The target was CpxR from Gammaproteobacteria, the response regulator of a two-component system that responds to envelope stress. Its binding site comprised a helical surface and adjoining loops, with exposed hydrophobic side chains set among many basic ones.

Target sequence: MRRSHWSEQQQSSDNGSPTLEVDALSLNPGRQEASFDGQTLELTGTEFTLLYLLAQHLGQVVSREHLSQEVLGKRLTPFDRAIDMHISNLRRKLPERKDGHPWFKTLRGRGYLMVSAS

The starting design was a 94-residue minibinder: SLRLTRKEFFKLMKRNGVESESYIYTGLSFFDAHQEKMGIPPGKKVSRDEFMDFLRKMERWLLELMKEDGESEEELELTRRLFRIMMRVLRSLQ

A model of the two together, with the target as the first chain:
């Protein structure tokens, strides 16, 4: 039975979710900790989960439906702004990237992506 | 002053005639986010006034995000209405 056929980029063995790094941001799912340039960020569990999911799909759009289901455990309903609220909260908590790119872009009608470092 | 649980907030919305499932679920999601931010365990009460303060901040930040994202004025107004409804519901507690 398979988790993923393809290893996550930083996973050296099959032990679950790997630590992800984007710019100076480091996301450790085993500790539920995010840090930027070595400084721990004060994220809620929901904010961490959202940030990690976007980082897993770096540079790819994740639909608001997918985000709602995976992060909040519920179906997206019409006029539901909970995911957008959490994105807004994350923007406030994340330091400016060292590479000068924004953390997120929204694609109206589609969802959100975390901007790739290159 | 007044405090409420998630279940009490749900009932309060229903009592105030909120019938839209999306409004109800969004309100409960805001409650859950506030509760999590405050470190208050699920099922425990939150302060009505602190939750109202949270909602005022969330309205401001969410509308700012929506404007940056090019959302229509109609969508912005529907969002403002959502927050007005939630504030009215919370003010009715007592």
């Amino acid at each position: 039975m398979r988790r993923s056929h393809w290893s996550e980029q930083q996973q050296s063995s099959d032990n679950g979710s790997p630590t992800l790094e984007v710019d100076a941001l480091s996301l450790n799912p085993g500790r539920q900790e995010a840090s930027f340039d070595g400084q721990t960020l004060e994220l809620t569990g929901t904010e961490f989960t959202l940030l990690y999911l976007l980082a897993q799909h770096l540079g790819q759009v994740v639909s608001r439906e997918h985000l709602s289901q995976e992060v909040l455990g519920k179906r997206l309903t019409p006029f539901d702004r909970a995911i957008d609220m959490h994105i807004s909260n994350l923007r406030r908590k994340l330091p400016e990237r060292k590479d000068g790119h924004p953390w997120f872009k929204t694609l109206r009608g589609r969802g959100y992506l975390m901007v790739s470092a290159s | 002053s007044l405090r409420l649980t998630r279940k009490e907030f749900f009932k309060l919305m229903k009592r105030n005639g909120v019938e839209s499932e999306s409004y109800i679920y969004t309100g409960l999601s805001f409650f859950d986010a506030h509760q999590e931010k405050m470190g208050i365990p699920p099922g425990k009460k939150v302060s009505r006034d602190e939750f109202m303060d949270f909602l005022r901040k969330m309205e401001r930040w969410l509308l700012e995000l929506m404007k940056e994202d090019g959302e229509s004025e109609e969508e912005l107004e529907l969002t403002r209405r959502l927050f007005r409804i939630m504030m009215r519901v919370l003010r009715s507690l007592q």

Binder helices 2, 3 and 4 faced the site, covering target Phe79 and Met85 and forming salt bridges with target Arg81 and Arg91. All structures and outcomes were computed, and the rankings express predicted interface quality without experimental support. Each step made one replacement in the template, the best design so far, and only replacements that ranked higher were carried forward.

## Step 1: Glu36His

Glu36His, in binder helix 2, ranked lower than the template. The glutamate had rested against target Thr44 and hydrogen-bonded to the backbone of Gly45, whereas the histidine variant could not be placed reliably. A carboxylate is well suited to accepting bonds from backbone amides, a role the ring probably could not reproduce.

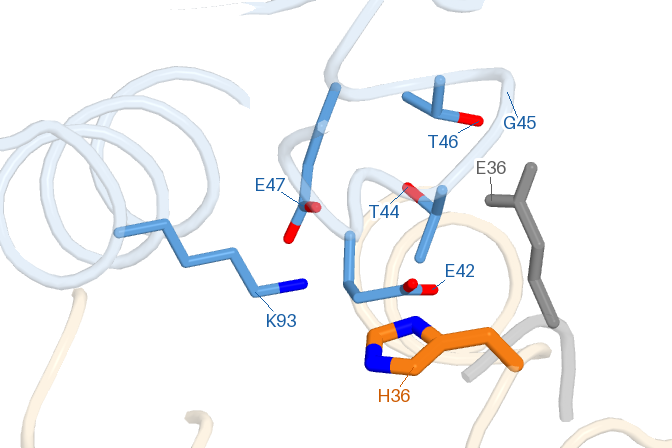
Glu36His laid onto the template's pose near target Thr44, Gly45 and Thr46, with the old side chain gray, the new one orange and target residues blue. Only one of the repeated predictions is pictured each time, with dashes for its possible hydrogen bonds; the text goes by what most predictions agree on, which may be fewer bonds.

## Step 2: Glu75Leu

In helix 4, Glu75Leu gave a poorer predicted binder. The glutamate had formed a salt bridge with target Arg81, which leucine cannot do. Loss of that pairing was a plausible cause, although the variant yielded no dependable bound model.

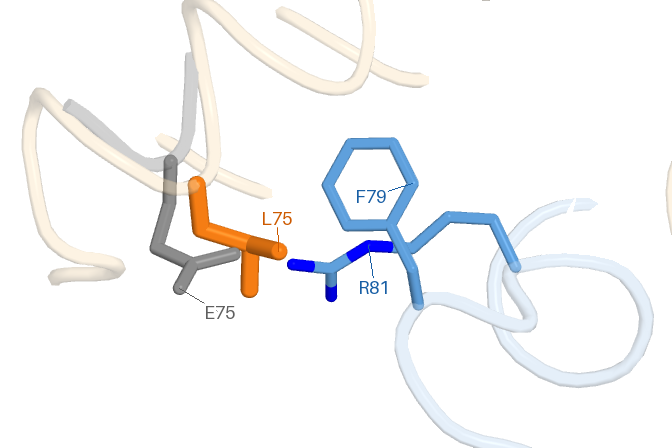
Glu75Leu superimposed on the template's pose beside target Phe79 and Arg81.

## Step 3: Leu82Arg

The helix 4 replacement Leu82Arg ranked lower. Leucine had only grazed target Phe79, and with arginine the binder's placement became uncertain. An added positive charge may have been unwelcome near such a basic surface.

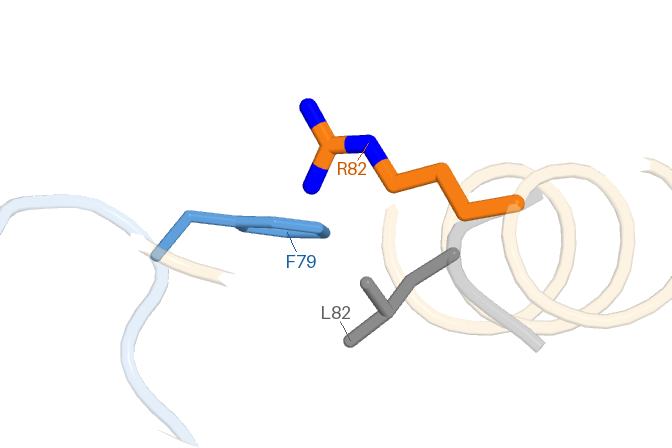
Leu82Arg overlaid on the template's pose near target Phe79.

## Step 4: Glu36Gln

Glu36Gln produced a poorer predicted binder. The contacts with target Thr44 and Gly45 gave way to an ill-defined complex. Because glutamine keeps glutamate's length but is neutral, the result suggested that the charge itself mattered.

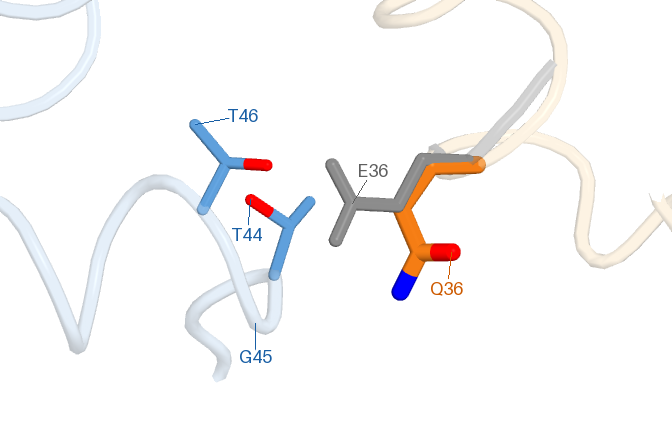
Glu36Gln laid onto the template's pose at target Thr44, Gly45 and Thr46.

## Step 5: Ser72Glu

Ser72Glu, in the loop between binder helices 3 and 4, left the ranking about the same. Serine had no consistent partner, and glutamate merely brushed target Arg108. Elsewhere, binder Glu64 gained a salt bridge to target Arg92 and binder Asp69 a hydrogen bond to target Thr106, without evident benefit.

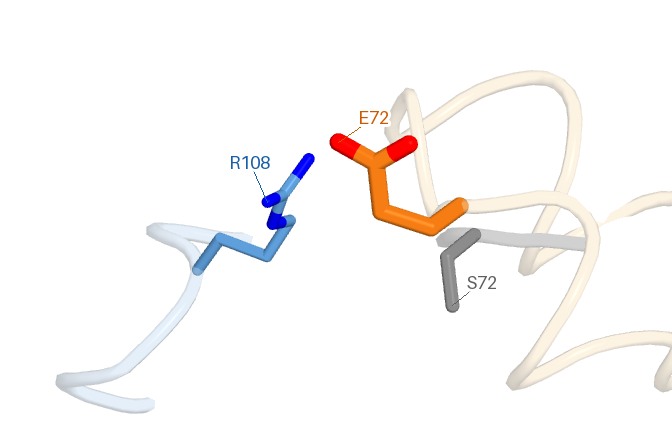
Ser72Glu beside target Arg108.

## Step 6: Thr26Val

With Thr26Val in helix 2, the design ranked lower. Threonine had made only light contact with target Phe79, Asp80 and Arg81, yet the variant had no reliable docked arrangement. Valine has nearly the same shape, so the missing hydroxyl was the likely cause.

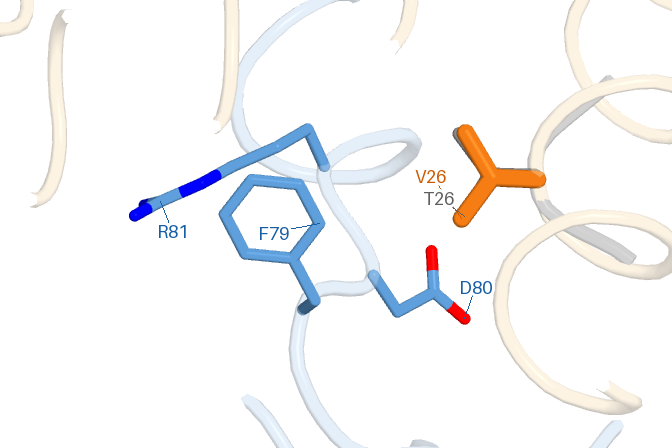
Thr26Val superimposed on the template's pose near target Phe79, Asp80 and Arg81.

## Step 7: Met58Gln

Met58Gln, in helix 3, ranked far higher and became the template. Glutamine preserved methionine's packing against target Met85 and added a hydrogen bond to target Asn89. Its similar length and polar tip apparently suited a spot where hydrophobic and polar residues meet. Elsewhere, binder Glu21 met target Thr77 and binder Asp69 bonded to target Thr106, while binder Tyr23 lost its packing with target Phe79.

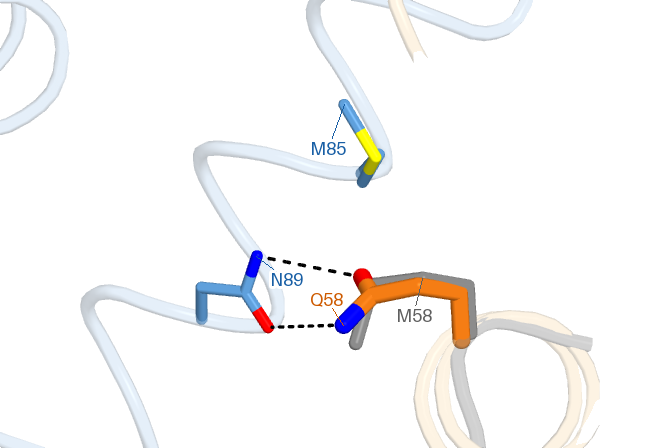
Met58Gln with target Met85 and Asn89.

## Step 8: Glu36Thr

The Glu36Thr variant was a far poorer predicted binder. In the current template, glutamate hydrogen-bonded to the backbone of target Gly45 and Thr46 and to the Thr46 side chain. Threonine kept only the packing against Thr44, presumably lacking the reach and charge for those bonds. Contacts also shifted along helix 2: binder Ser22 exchanged target Thr77 and Phe79 for Asp80, and binder Tyr25 met target Leu72 and Ala82.

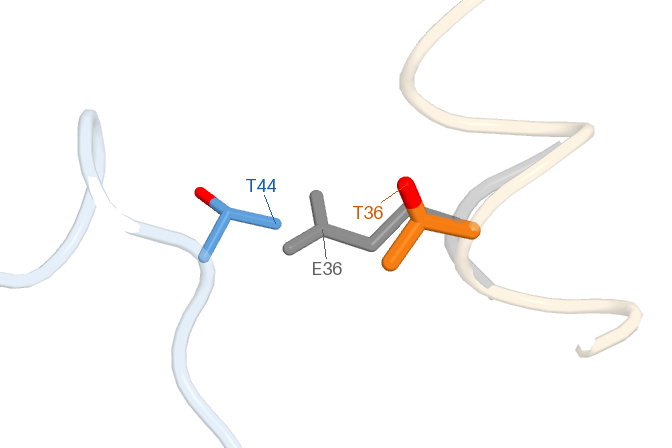
Glu36Thr near target Thr44, with the template binder laid onto the new pose.

## Step 9: Leu82Phe

Leu82Phe gave a better predicted binder and was carried forward. Whereas leucine had just skimmed target Arg81 in this template, phenylalanine packed against target Phe79. Binder Tyr23 and Thr26 also closed onto Phe79, with Thr26 hydrogen-bonding to its backbone, while binder Glu21 and Ser22 released target Thr77. The larger aromatic side chain seemed to help enclose the exposed target ring.

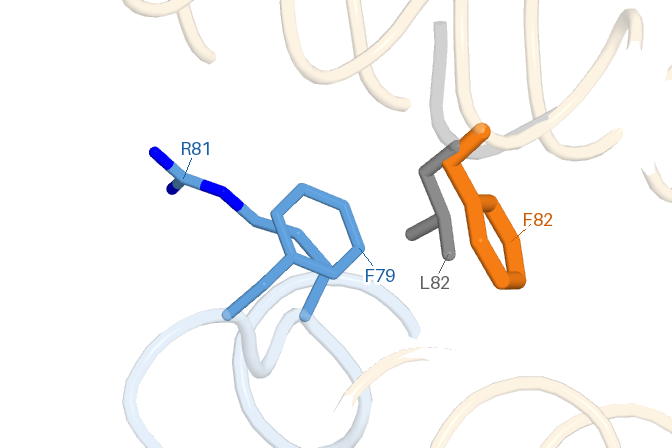
Leu82Phe with target Phe79 and Arg81.

## Step 10: Thr26Ile

Thr26Ile ranked far lower than the template. Threonine had both packed against target Phe79 and bonded to its backbone; with isoleucine, no trustworthy complex emerged. As with valine, loss of the hydroxyl probably mattered, and extra bulk may have added to the cost.

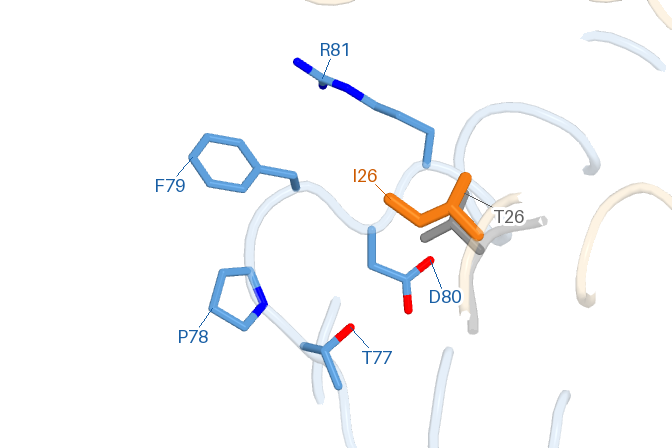
Thr26Ile beside the target loop from Thr77 to Arg81.

## Step 11: Lys37Glu

The ranking was essentially unchanged by Lys37Glu in helix 2. Both side chains made only glancing contact with target Thr44, suggesting that the position was too peripheral for charge reversal to matter.

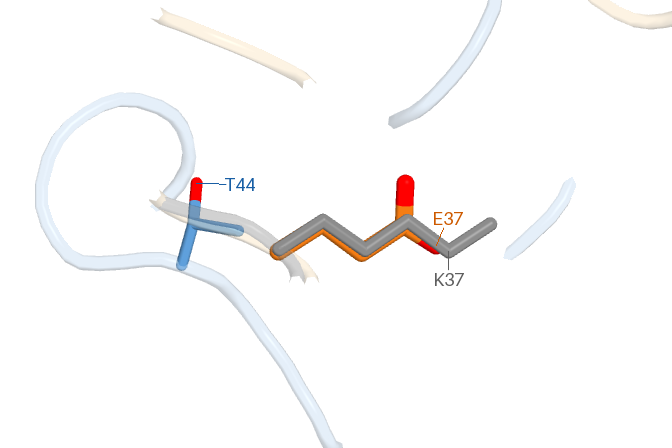
Lys37Glu near target Thr44.

## Step 12: Leu78Glu

Leu78Glu, in helix 4, ranked higher and entered the template. Leucine by then had little contact with target Phe79, whereas glutamate lay against it. Binder Phe30 also gained packing with target Arg81, and binder Asp69 again bonded to target Thr106. Glutamate's methylene groups can cover a ring, and its charge may have complemented the basic site.

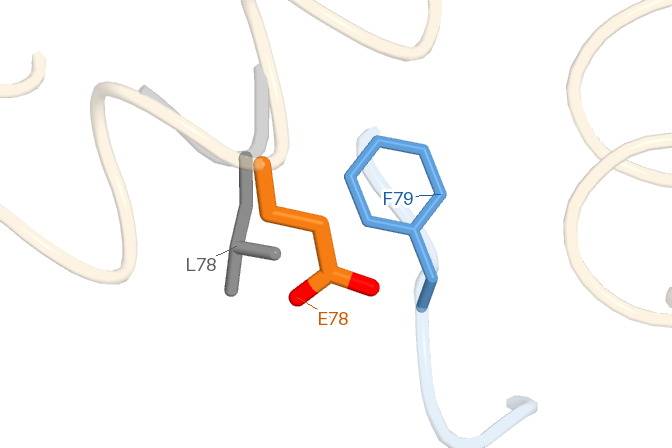
Leu78Glu beside target Phe79.

## Step 13: Trp61Phe

The helix 3 variant Trp61Phe ranked about level with the template. Either ring lay against target Arg92, so the smaller aromatic group appeared sufficient for that contact.

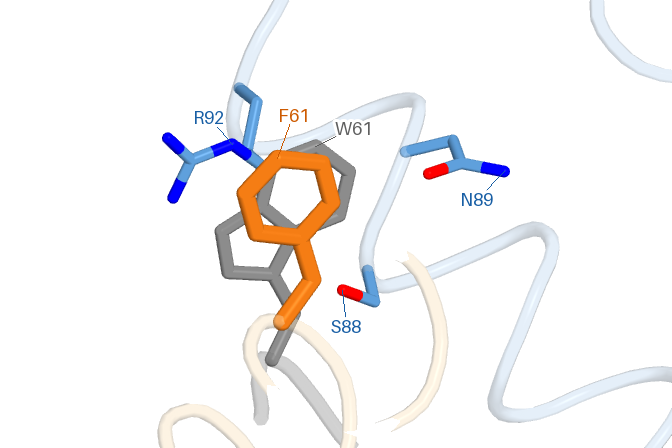
Trp61Phe with target Ser88, Asn89 and Arg92.

## Step 14: Lys37Gln

Lys37Gln gave a comparable predicted binder. Glutamine packed more fully against target Thr44 than lysine had and formed a hydrogen bond to target Lys93. The contacts did not explain why these additions brought no advantage.

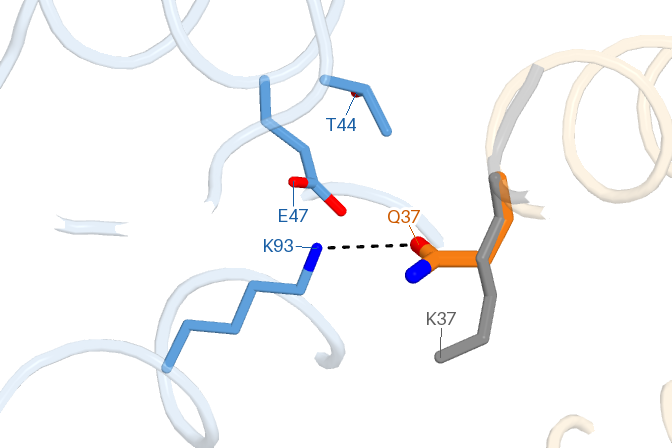
Lys37Gln with target Thr44, Glu47 and Lys93.

## Step 15: Asp32Asn

Asp32Asn, in helix 2, made no appreciable difference to the ranking. The aspartate's marginal contact with target Lys74 disappeared, as did a hydrogen bond from binder Ser29 to that lysine. These interactions seemed to contribute little in this template.

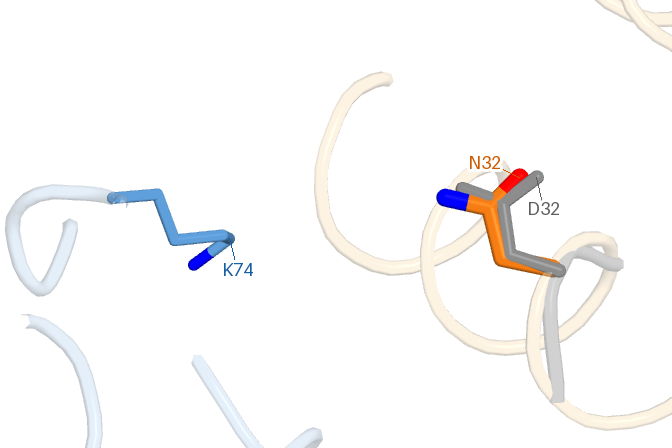
Asp32Asn near target Lys74.

## Step 16: Leu65Asp

In helix 3, Leu65Asp yielded a better predicted binder and was retained. Leucine had lain across target Asp84, Ser88 and Arg91, a polar patch. Aspartate instead hydrogen-bonded to Ser88 and formed salt bridges with Arg91 and Arg92, probably a closer chemical match. Binder Trp61 also gained packing against target Asn89.

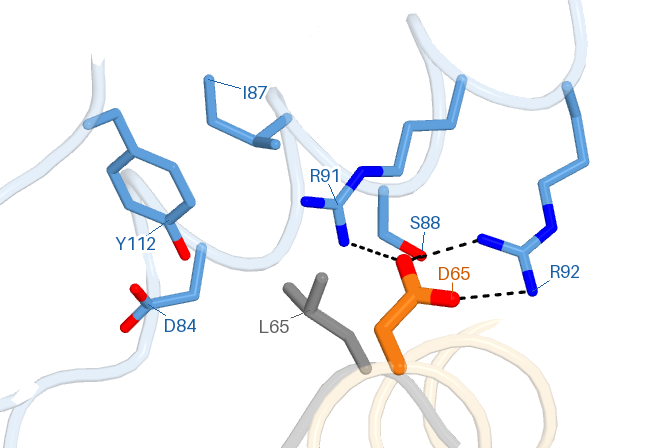
Leu65Asp among target Asp84, Ser88, Arg91 and Arg92.

## The resulting design

The best design combined Met58Gln, Leu65Asp, Leu78Glu and Leu82Phe, ranked far higher than the start and had a confidently predicted interface.

Final sequence: SLRLTRKEFFKLMKRNGVESESYIYTGLSFFDAHQEKMGIPPGKKVSRDEFMDFLRKQERWLLEDMKEDGESEEELEETRRFFRIMMRVLRSLQ

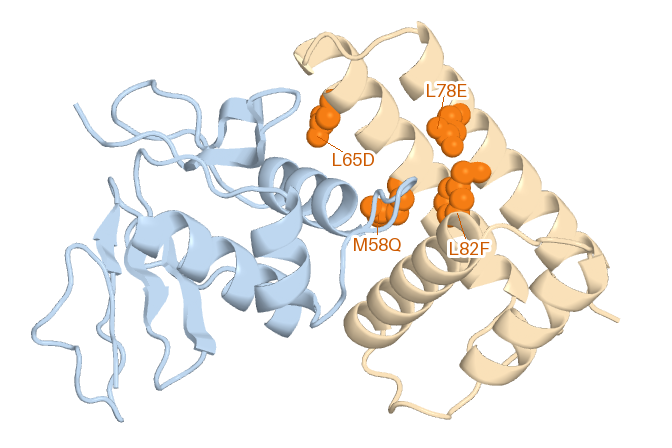
The final complex, with the target pale blue, the binder pale orange and side chains that differ from the start as orange spheres.

## What the target favored

The predictions favored a binder that covered the target's exposed hydrophobic residues and answered its polar and basic ones with matching groups. Target Phe79 was surrounded by binder Ser22, Tyr23, Thr26, Glu78 and Phe82, with an aromatic ring preferred at position 82, glutamate over leucine at 78 and a small hydroxyl-bearing side chain at 26. Target Met85 was covered by binder Phe30, Ala33 and Gln58, whose amide also reached target Asn89 and gave the largest predicted gain.

Acidic side chains were favored at binder position 65, facing target Arg91 and Arg92, and at 36, where glutamate outranked histidine, glutamine and threonine beside target Gly45 and Thr46. Glutamate was also preferred to leucine at 75 in the starting design, although its salt bridge was absent from the final interface. The replacements tried at binder positions 32, 37, 61 and 72 were tolerated without benefit. The predictions argued against removing the carboxylate at 36, placing purely hydrophobic side chains at 26 or 75, and introducing arginine at 82.